# Editing a nanobody against a Corynebacterium methyltransferase-domain protein

The target was the methylated-DNA-[protein]-cysteine S-methyltransferase DNA binding domain-containing protein from Corynebacterium.

Target sequence, possibly a single domain: MSDSSDLAQRVLAIVAVIPPGNVSSYGEVAKLAECGARNVGTVMNRHGGNAAWWRVVRANGASHDPVRAEEYWDREGIEHSNGRVAMHKHGMDARDLNELLGDDAMRDE

Starting nanobody, numbered sequentially along the chain: QVQLQESGGGLEQPGGSLRLSCATSGVFVPLIATGWYRQAPGKQRELVATFAVLGRTKYADFVEGRFTISRDNAKNTVYLQMNGLRPEDTAVYYCHARYYDSLEDKTYDYWGQGTQVTVSS

In silico complex, binder last:
Amino acid sequence: MSDSSDLAQRVLAIVAVIPPGNVSSYGEVAKLAECGARNVGTVMNRHGGNAAWWRVVRANGASHDPVRAEEYWDREGIEHSNGRVAMHKHGMDARDLNELLGDDAMRDE
Amino acid sequence: QVQLQESGGGLEQPGGSLRLSCATSGVFVPLIATGWYRQAPGKQRELVATFAVLGRTKYADFVEGRFTISRDNAKNTVYLQMNGLRPEDTAVYYCHARYYDSLEDKTYDYWGQGTQVTVSS
Repeated sequence: MSDSSDLAQRVLAIVAVIPPGNVSSYGEVAKLAECGARNVGTVMNRHGGNAAWWRVVRANGASHDPVRAEEYWDREGIEHSNGRVAMHKHGMDARDLNELLGDDAMRDE
Repeated sequence: QVQLQESGGGLEQPGGSLRLSCATSGVFVPLIATGWYRQAPGKQRELVATFAVLGRTKYADFVEGRFTISRDNAKNTVYLQMNGLRPEDTAVYYCHARYYDSLEDKTYDYWGQGTQVTVSS
């Protein structure tokens, strides 16, 4: 296991709890993972194929790959225009994500 | 896939202590929680303690501050320090891990084989 696996696990677990129909930003994920937004970007670039990468966008709603992201956004009912998600409708901040992560981690099923 | 190996169980006297360990291995997956459940004969499996990936913890009410869950990030190992043991703590203790597959939007739960903790009365 690599010396950076803890950061990747934190970032990917945070991204994993973003519900369908919602997004968060690199910055909000970074706040929760206690890293920089560039670190989140690096993790998503290296491991994003195993995660819902279209649910992580820039603060202005832009995706790193808007052409591919738009298909996923449409499937999930995420409003967007000009390659940018309507963040006021679909964006989740670090507090929202932290509550979801705690709820999912502790759900008794 | 994900494999969980418990250790540290055994026989102890009331008021004694045990430290349970759970090592995770296998294919890398982003676990969102790891923790401990227990099951006494004839009873349903119940949560003891859980450790969310970002450090939030939860304990069952019956723990009453006697147990502490912790994680060693370098070893991918979660511990349950059990102090003030009581006869009613006698049970098989199972390591648990939760994985969320965001592509399928599904939660998976993984369980170890269990380690017996016996507290004499």

All structures and binding changes here came from a computational model judging predicted interfaces, and none was measured.

## Round 1: R56Y and R98Q

Per the model, R56Y in CDR2 with R98Q in CDR3 probably lowered affinity for the target. Two positively charged binder arginines gave way to an aromatic ring and a neutral amide. Neither the starting design nor this variant could be placed reliably on the target, so no contact explained the difference. The starting design remained the baseline.

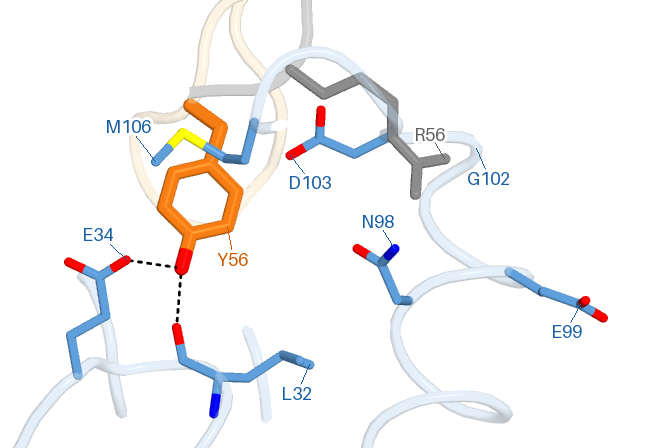
R56Y near target E99, D103 and M106, with the old side chain gray, the new one orange and target residues blue. Each close-up shows one of several predicted models, with close polar atoms joined by dashes; the text counts only contacts that most of the models share.

## Round 2: R56S and D109S

Next came R56S in CDR2 and D109S in CDR3, which helped predicted binding. The binder now took up a defined position, with its S56 grazing target M106 and its S109 hydrogen-bonding to target E109. Removing an aspartate near that glutamate may have eased charge repulsion, although neither edit was tested alone. Both entered the baseline.

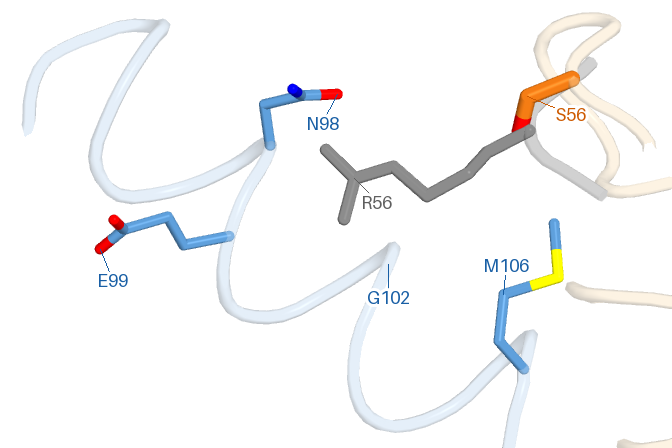
R56S with target N98, E99, G102 and M106.

## Round 3: F28E

The takeaway for F28E in CDR1 was that modelled binding deteriorated sharply. The binder's phenylalanine had rested against target A8, Q9 and L12, and with glutamate there the model found no dependable arrangement. In this baseline's pose, the ring probably supplied nonpolar packing that a carboxylate could not replace. The edit was dropped.

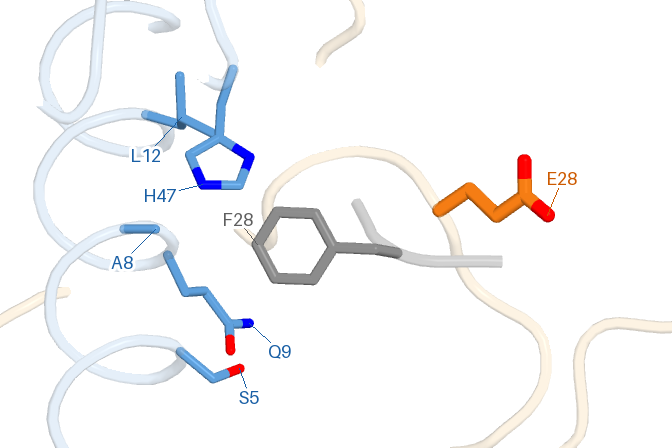
F28E with target A8, Q9 and L12.

## Round 4: P30Y

For P30Y in CDR1, the model's call was better binding. The binder's proline had lain against target L12 and A13, whereas the larger tyrosine lay against target Q9, and the whole pose shifted. Binder L31 gained packing with target A13, binder A52 met target D103, and framework N73 formed a hydrogen bond to target Q9. In exchange, binder F28 left target Q9 and L12, and binder I32 left target A13.

The benefit may therefore have come from the rearranged interface as much as from the ring itself. Y30 joined the baseline.

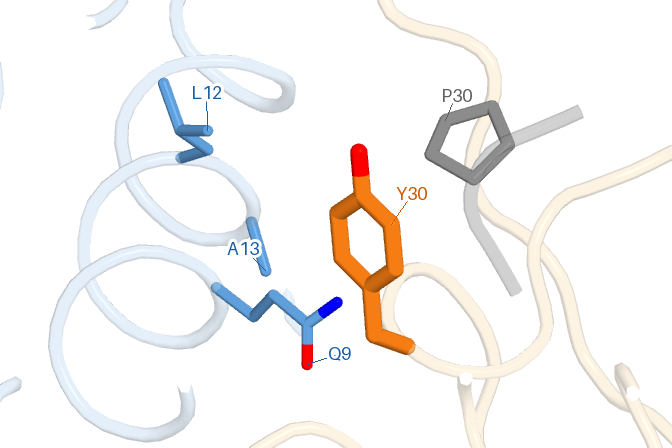
P30Y with target Q9, L12 and A13, the old binder laid onto the new pose.

## Round 5: Y100V

What Y100V in CDR3 did, basically, was greatly reduce predicted binding. The binder's tyrosine had pressed against target V17 and L100, and the variant had no settled placement. Valine is hydrophobic but much shorter, so it probably could not span those two nonpolar side chains. The baseline kept Y100.

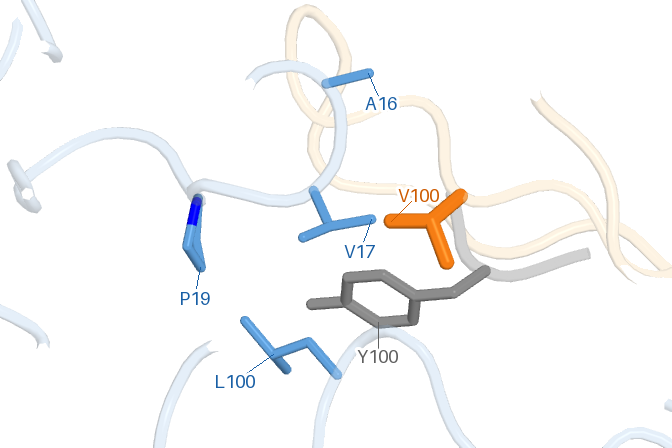
Y100V with target A16, V17, P19 and L100.

## Round 6: Y30S and V53I

Relative to the baseline, Y30S in CDR1 with V53I in CDR2 made the computed interaction far weaker. Binder Y30 had covered target Q9, while binder V53 had touched target L101 and made a backbone hydrogen bond to target D103. The variant could not be positioned with confidence. Losing the ring, crowding by an extra carbon, or both could have been responsible. Neither edit was kept.

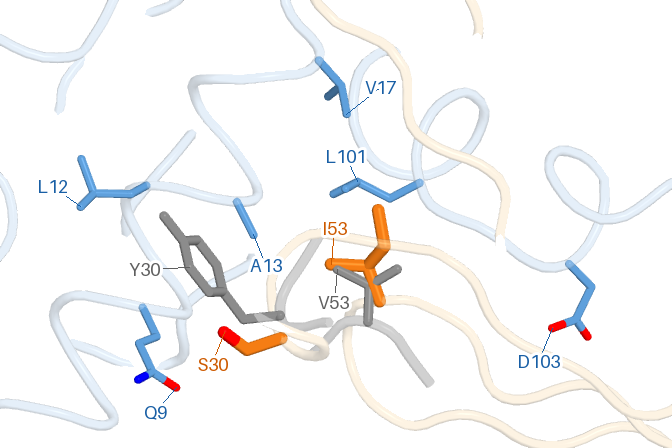
Y30S and V53I with target Q9, L101 and D103.

## Round 7: T34N and G35N

According to the model, T34N and G35N in CDR1 probably lowered affinity. Both original residues had skimmed target M106. Afterwards, binder N34 had no consistent partner and N35 only brushed target A105.

Elsewhere, binder S102 gained a hydrogen bond to target R55, and binder D105 reached target P20. However, binder Y37, A52 and L54 lost their packing with target E109, D103 and L32, respectively. The losses apparently outweighed the gains, and the baseline stood.

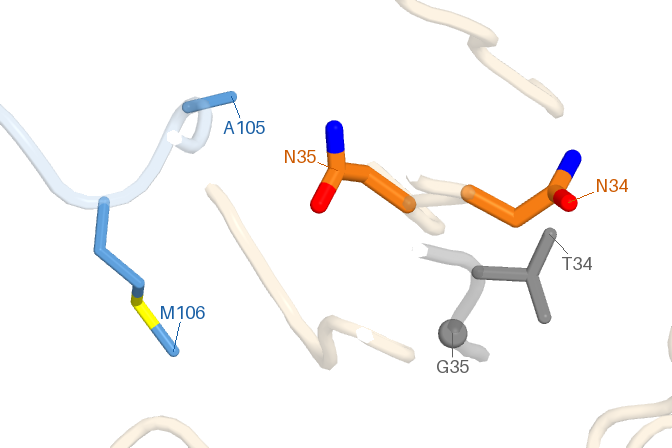
T34N and G35N with target A105 and M106.

## Round 8: T34M

Next was T34M in CDR1, which badly hurt predicted binding. The binder's threonine had made only glancing contact with target M106, yet methionine left the complex without a reliable pose. Its longer side chain may not have fitted, or threonine may have been supporting the shape of CDR1. The edit was discarded.

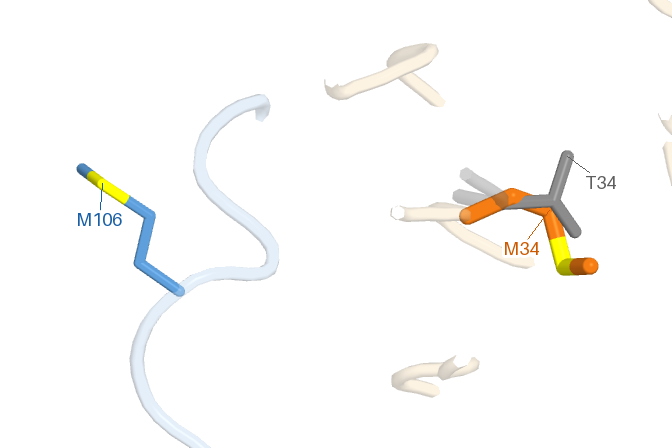
T34M with target M106.

## Round 9: Y30F and L31I

The takeaway for Y30F with L31I, both in CDR1, was a steep fall in modelled binding. Binder Y30 and L31 had sat against target Q9 and A13, about one helical turn apart, and the variant's placement was uncertain. Both edits were conservative, removing a hydroxyl and moving a branch point. This suggested a demanding fit along the helix, without showing which change mattered. The baseline was unchanged.

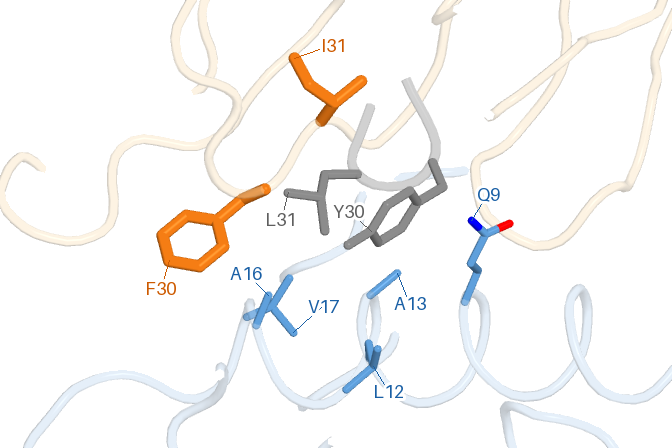
Y30F and L31I with target Q9, L12 and A13, the variant laid onto the earlier design's pose.

## Round 10: L54F and L103D

On L54F in CDR2 with L103D in CDR3, the computed verdict was far worse. Binder L54 had nestled among target R10, I14, L32 and L101, while binder L103 had just reached target P20. No trustworthy pose remained. A rigid ring may have been too bulky for the first site, though the new charge in CDR3 could also have done harm. Both leucines stayed.

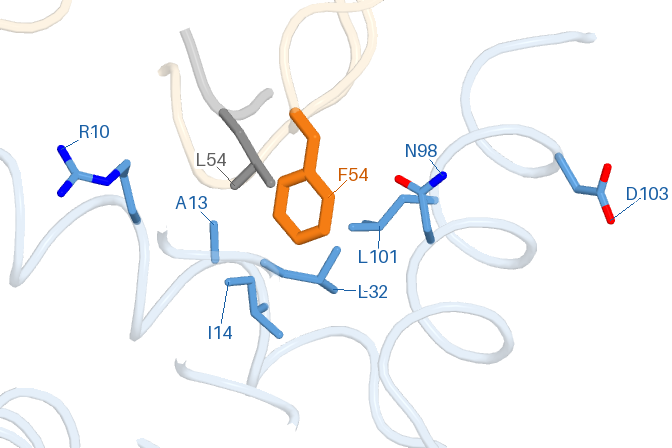
L54F with target R10, I14, L32 and L101.

## Round 11: A52E and L54D

In essence, A52E and L54D in CDR2 cut predicted binding severely. Binder A52 had sat against target D103, and binder L54 had filled a largely nonpolar site; the variant found no clear position. Glutamate may have repelled the target's aspartate, and burying a charge at position 54 was probably costly even with target R10 nearby. The pair was rejected.

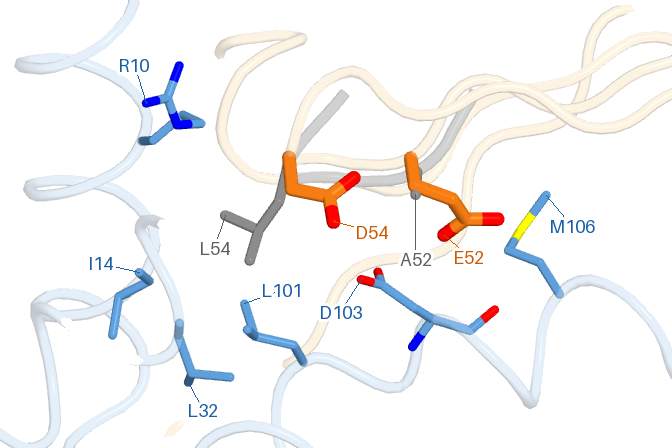
A52E and L54D with target R10, I14, L101 and D103, the variant laid onto the earlier design's pose.

## Round 12: Y30S and L103F

Compared with the baseline, Y30S in CDR1 and L103F in CDR3 made the modelled interaction much weaker. The edits removed the ring facing target Q9 and enlarged a residue that had lightly touched target P20, leaving the pose unresolved. A second loss involving Y30S pointed toward the tyrosine's importance, but another edit accompanied it each time. Neither change was carried forward.

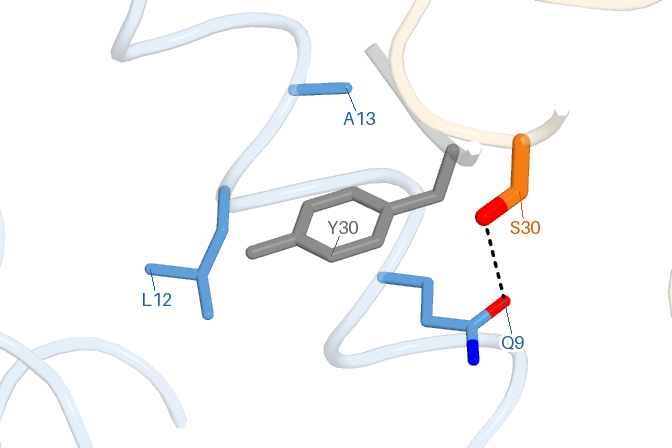
Y30S with target Q9, L12 and A13.

## Round 13: L54E and S102G

Per the model, L54E in CDR2 with S102G in CDR3 probably lowered affinity a great deal. Binder S102 had hydrogen-bonded to the backbone of target A16 and leaned on target V17. Glycine removed that hydroxyl and may have loosened the loop, while glutamate brought charge to the position facing target I14 and L101. Either could explain why no firm pose emerged. The baseline held.

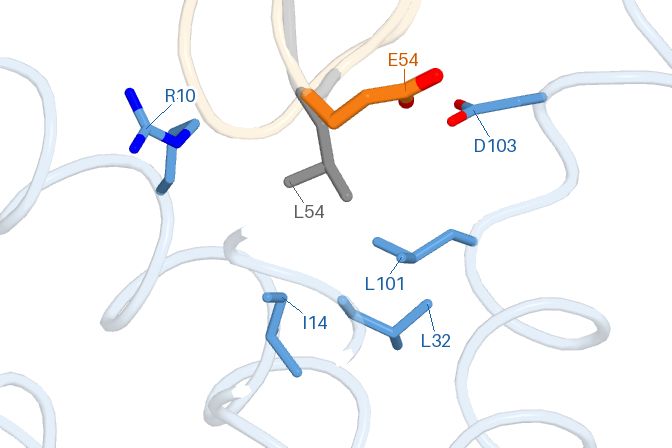
L54E with target R10, I14, L32 and L101, the variant laid onto the earlier design's pose.

## Round 14: T34L

Then came T34L in CDR1, which strongly hurt computed binding. The binder went from a faint contact between T34 and target M106 to no credible placement, a loss that so small a contact did not explain. Together with the asparagine and methionine variants, this suggested that threonine's compact, branched shape mattered to the local structure. T34 was retained.

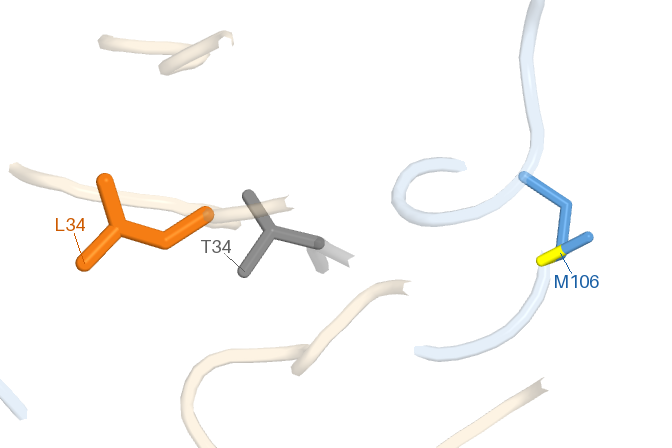
T34L with target M106.

## Round 15: Y30H and S109H

The upshot of Y30H in CDR1 with S109H in CDR3 was that predicted binding deteriorated greatly. Binder Y30 had lain against target Q9, and binder S109 by now only grazed target E109. With two histidines, the model could not settle on an arrangement. The smaller, more polar ring may have been a poor substitute for tyrosine, but its effect was not isolated. Both edits were dropped.

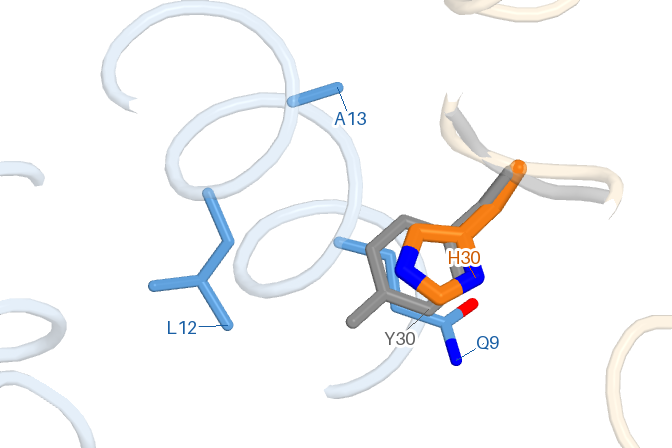
Y30H with target Q9, L12 and A13, the variant laid onto the earlier design's pose.

## Round 16: F28E and S109L

For F28E in CDR1 with S109L in CDR3, the model's call was better binding. Binder position 28 had no lasting target contact before or after, and L109 gave up the serine's slight contact with target E109, so local contacts did not explain the gain.

The pose shifted, however. Binder A33 met target A105, and binder S102 gained hydrogen bonds to target R55, including through the backbone. Binder Y37, A52 and L54 lost their packing with target E109, D103 and L32, respectively. Both edits entered the baseline.

F28E alone had been very damaging in round 3, when the ring still lay against the target. It had moved away in round 4, which plausibly made the same edit tolerable here.

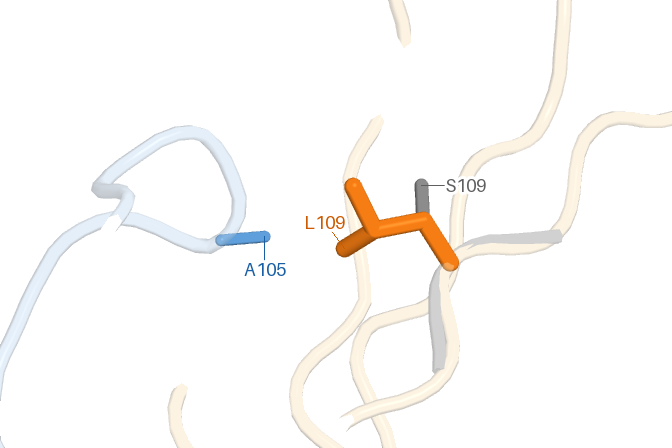
S109L with target A105, the old binder laid onto the new pose.

## Round 17: L31A and H96F

What L31A in CDR1 and H96F in CDR3 did was drastically reduce expected binding. Binder L31 had covered target A13, while binder H96 had hydrogen-bonded to the backbone of target A105 and rested against target A105 and M106. The variant lacked a convincing pose. Alanine has less reach than leucine, and phenylalanine cannot make histidine's hydrogen bond, so either could have contributed. Neither was kept.

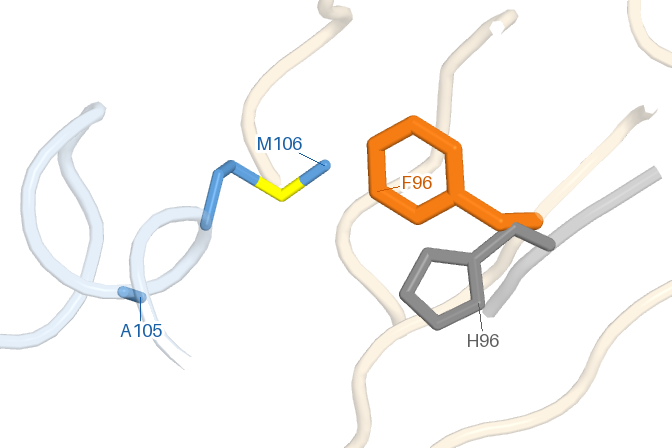
H96F with target A105 and M106.

## The final design: F28E, P30Y, R56S and D109L

The best design came from round 16, with position 109 having passed through serine on its way to leucine. Its predicted binding was far better than the starting design's, and its interface was modelled with moderate confidence.

Final sequence: QVQLQESGGGLEQPGGSLRLSCATSGVEVYLIATGWYRQAPGKQRELVATFAVLGSTKYADFVEGRFTISRDNAKNTVYLQMNGLRPEDTAVYYCHARYYDSLEDKTYLYWGQGTQVTVSS

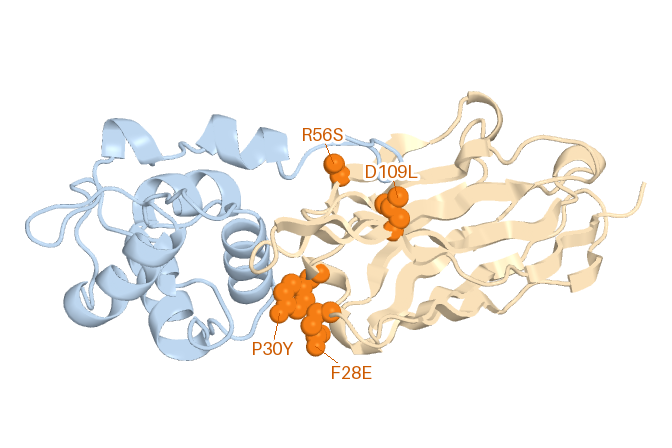
The whole final complex, with the target pale blue, the binder pale orange and side chains that differ from the start as orange spheres.

## What this target wanted from a binder

Along the target helix from Q9 to V17, the predictions favored well-fitted aromatic and aliphatic side chains. Binder Y30 met target Q9, supported by a hydrogen bond from binder N73, while binder L31 met target A13 and binder Y100 met target V17. In CDR2, the favored residues were medium-sized and nonpolar, with V53 against target L101 and L54 among target R10, I14 and L101.

Elsewhere, the preferred design used hydrogen bonds to the target's backbone. Binder H96 bonded to target A105, and binder S102 to target A16 and I18, while also engaging target R55. Binder A33, Y37 and R98 added packing around target A105 and M106, and binder L103 and D105 met target W54 and P20, respectively.

Single edits argued most clearly for tyrosine at binder positions 30 and 100, and against longer side chains at 34. Paired edits suggested, less directly, avoiding acids at 52 and 54, extra bulk at 54, changes to L31, and loss of the hydrogen-bonding groups at 96 and 102. At binder position 28, the predictions tolerated a charge only in a design where that residue no longer lay against the target.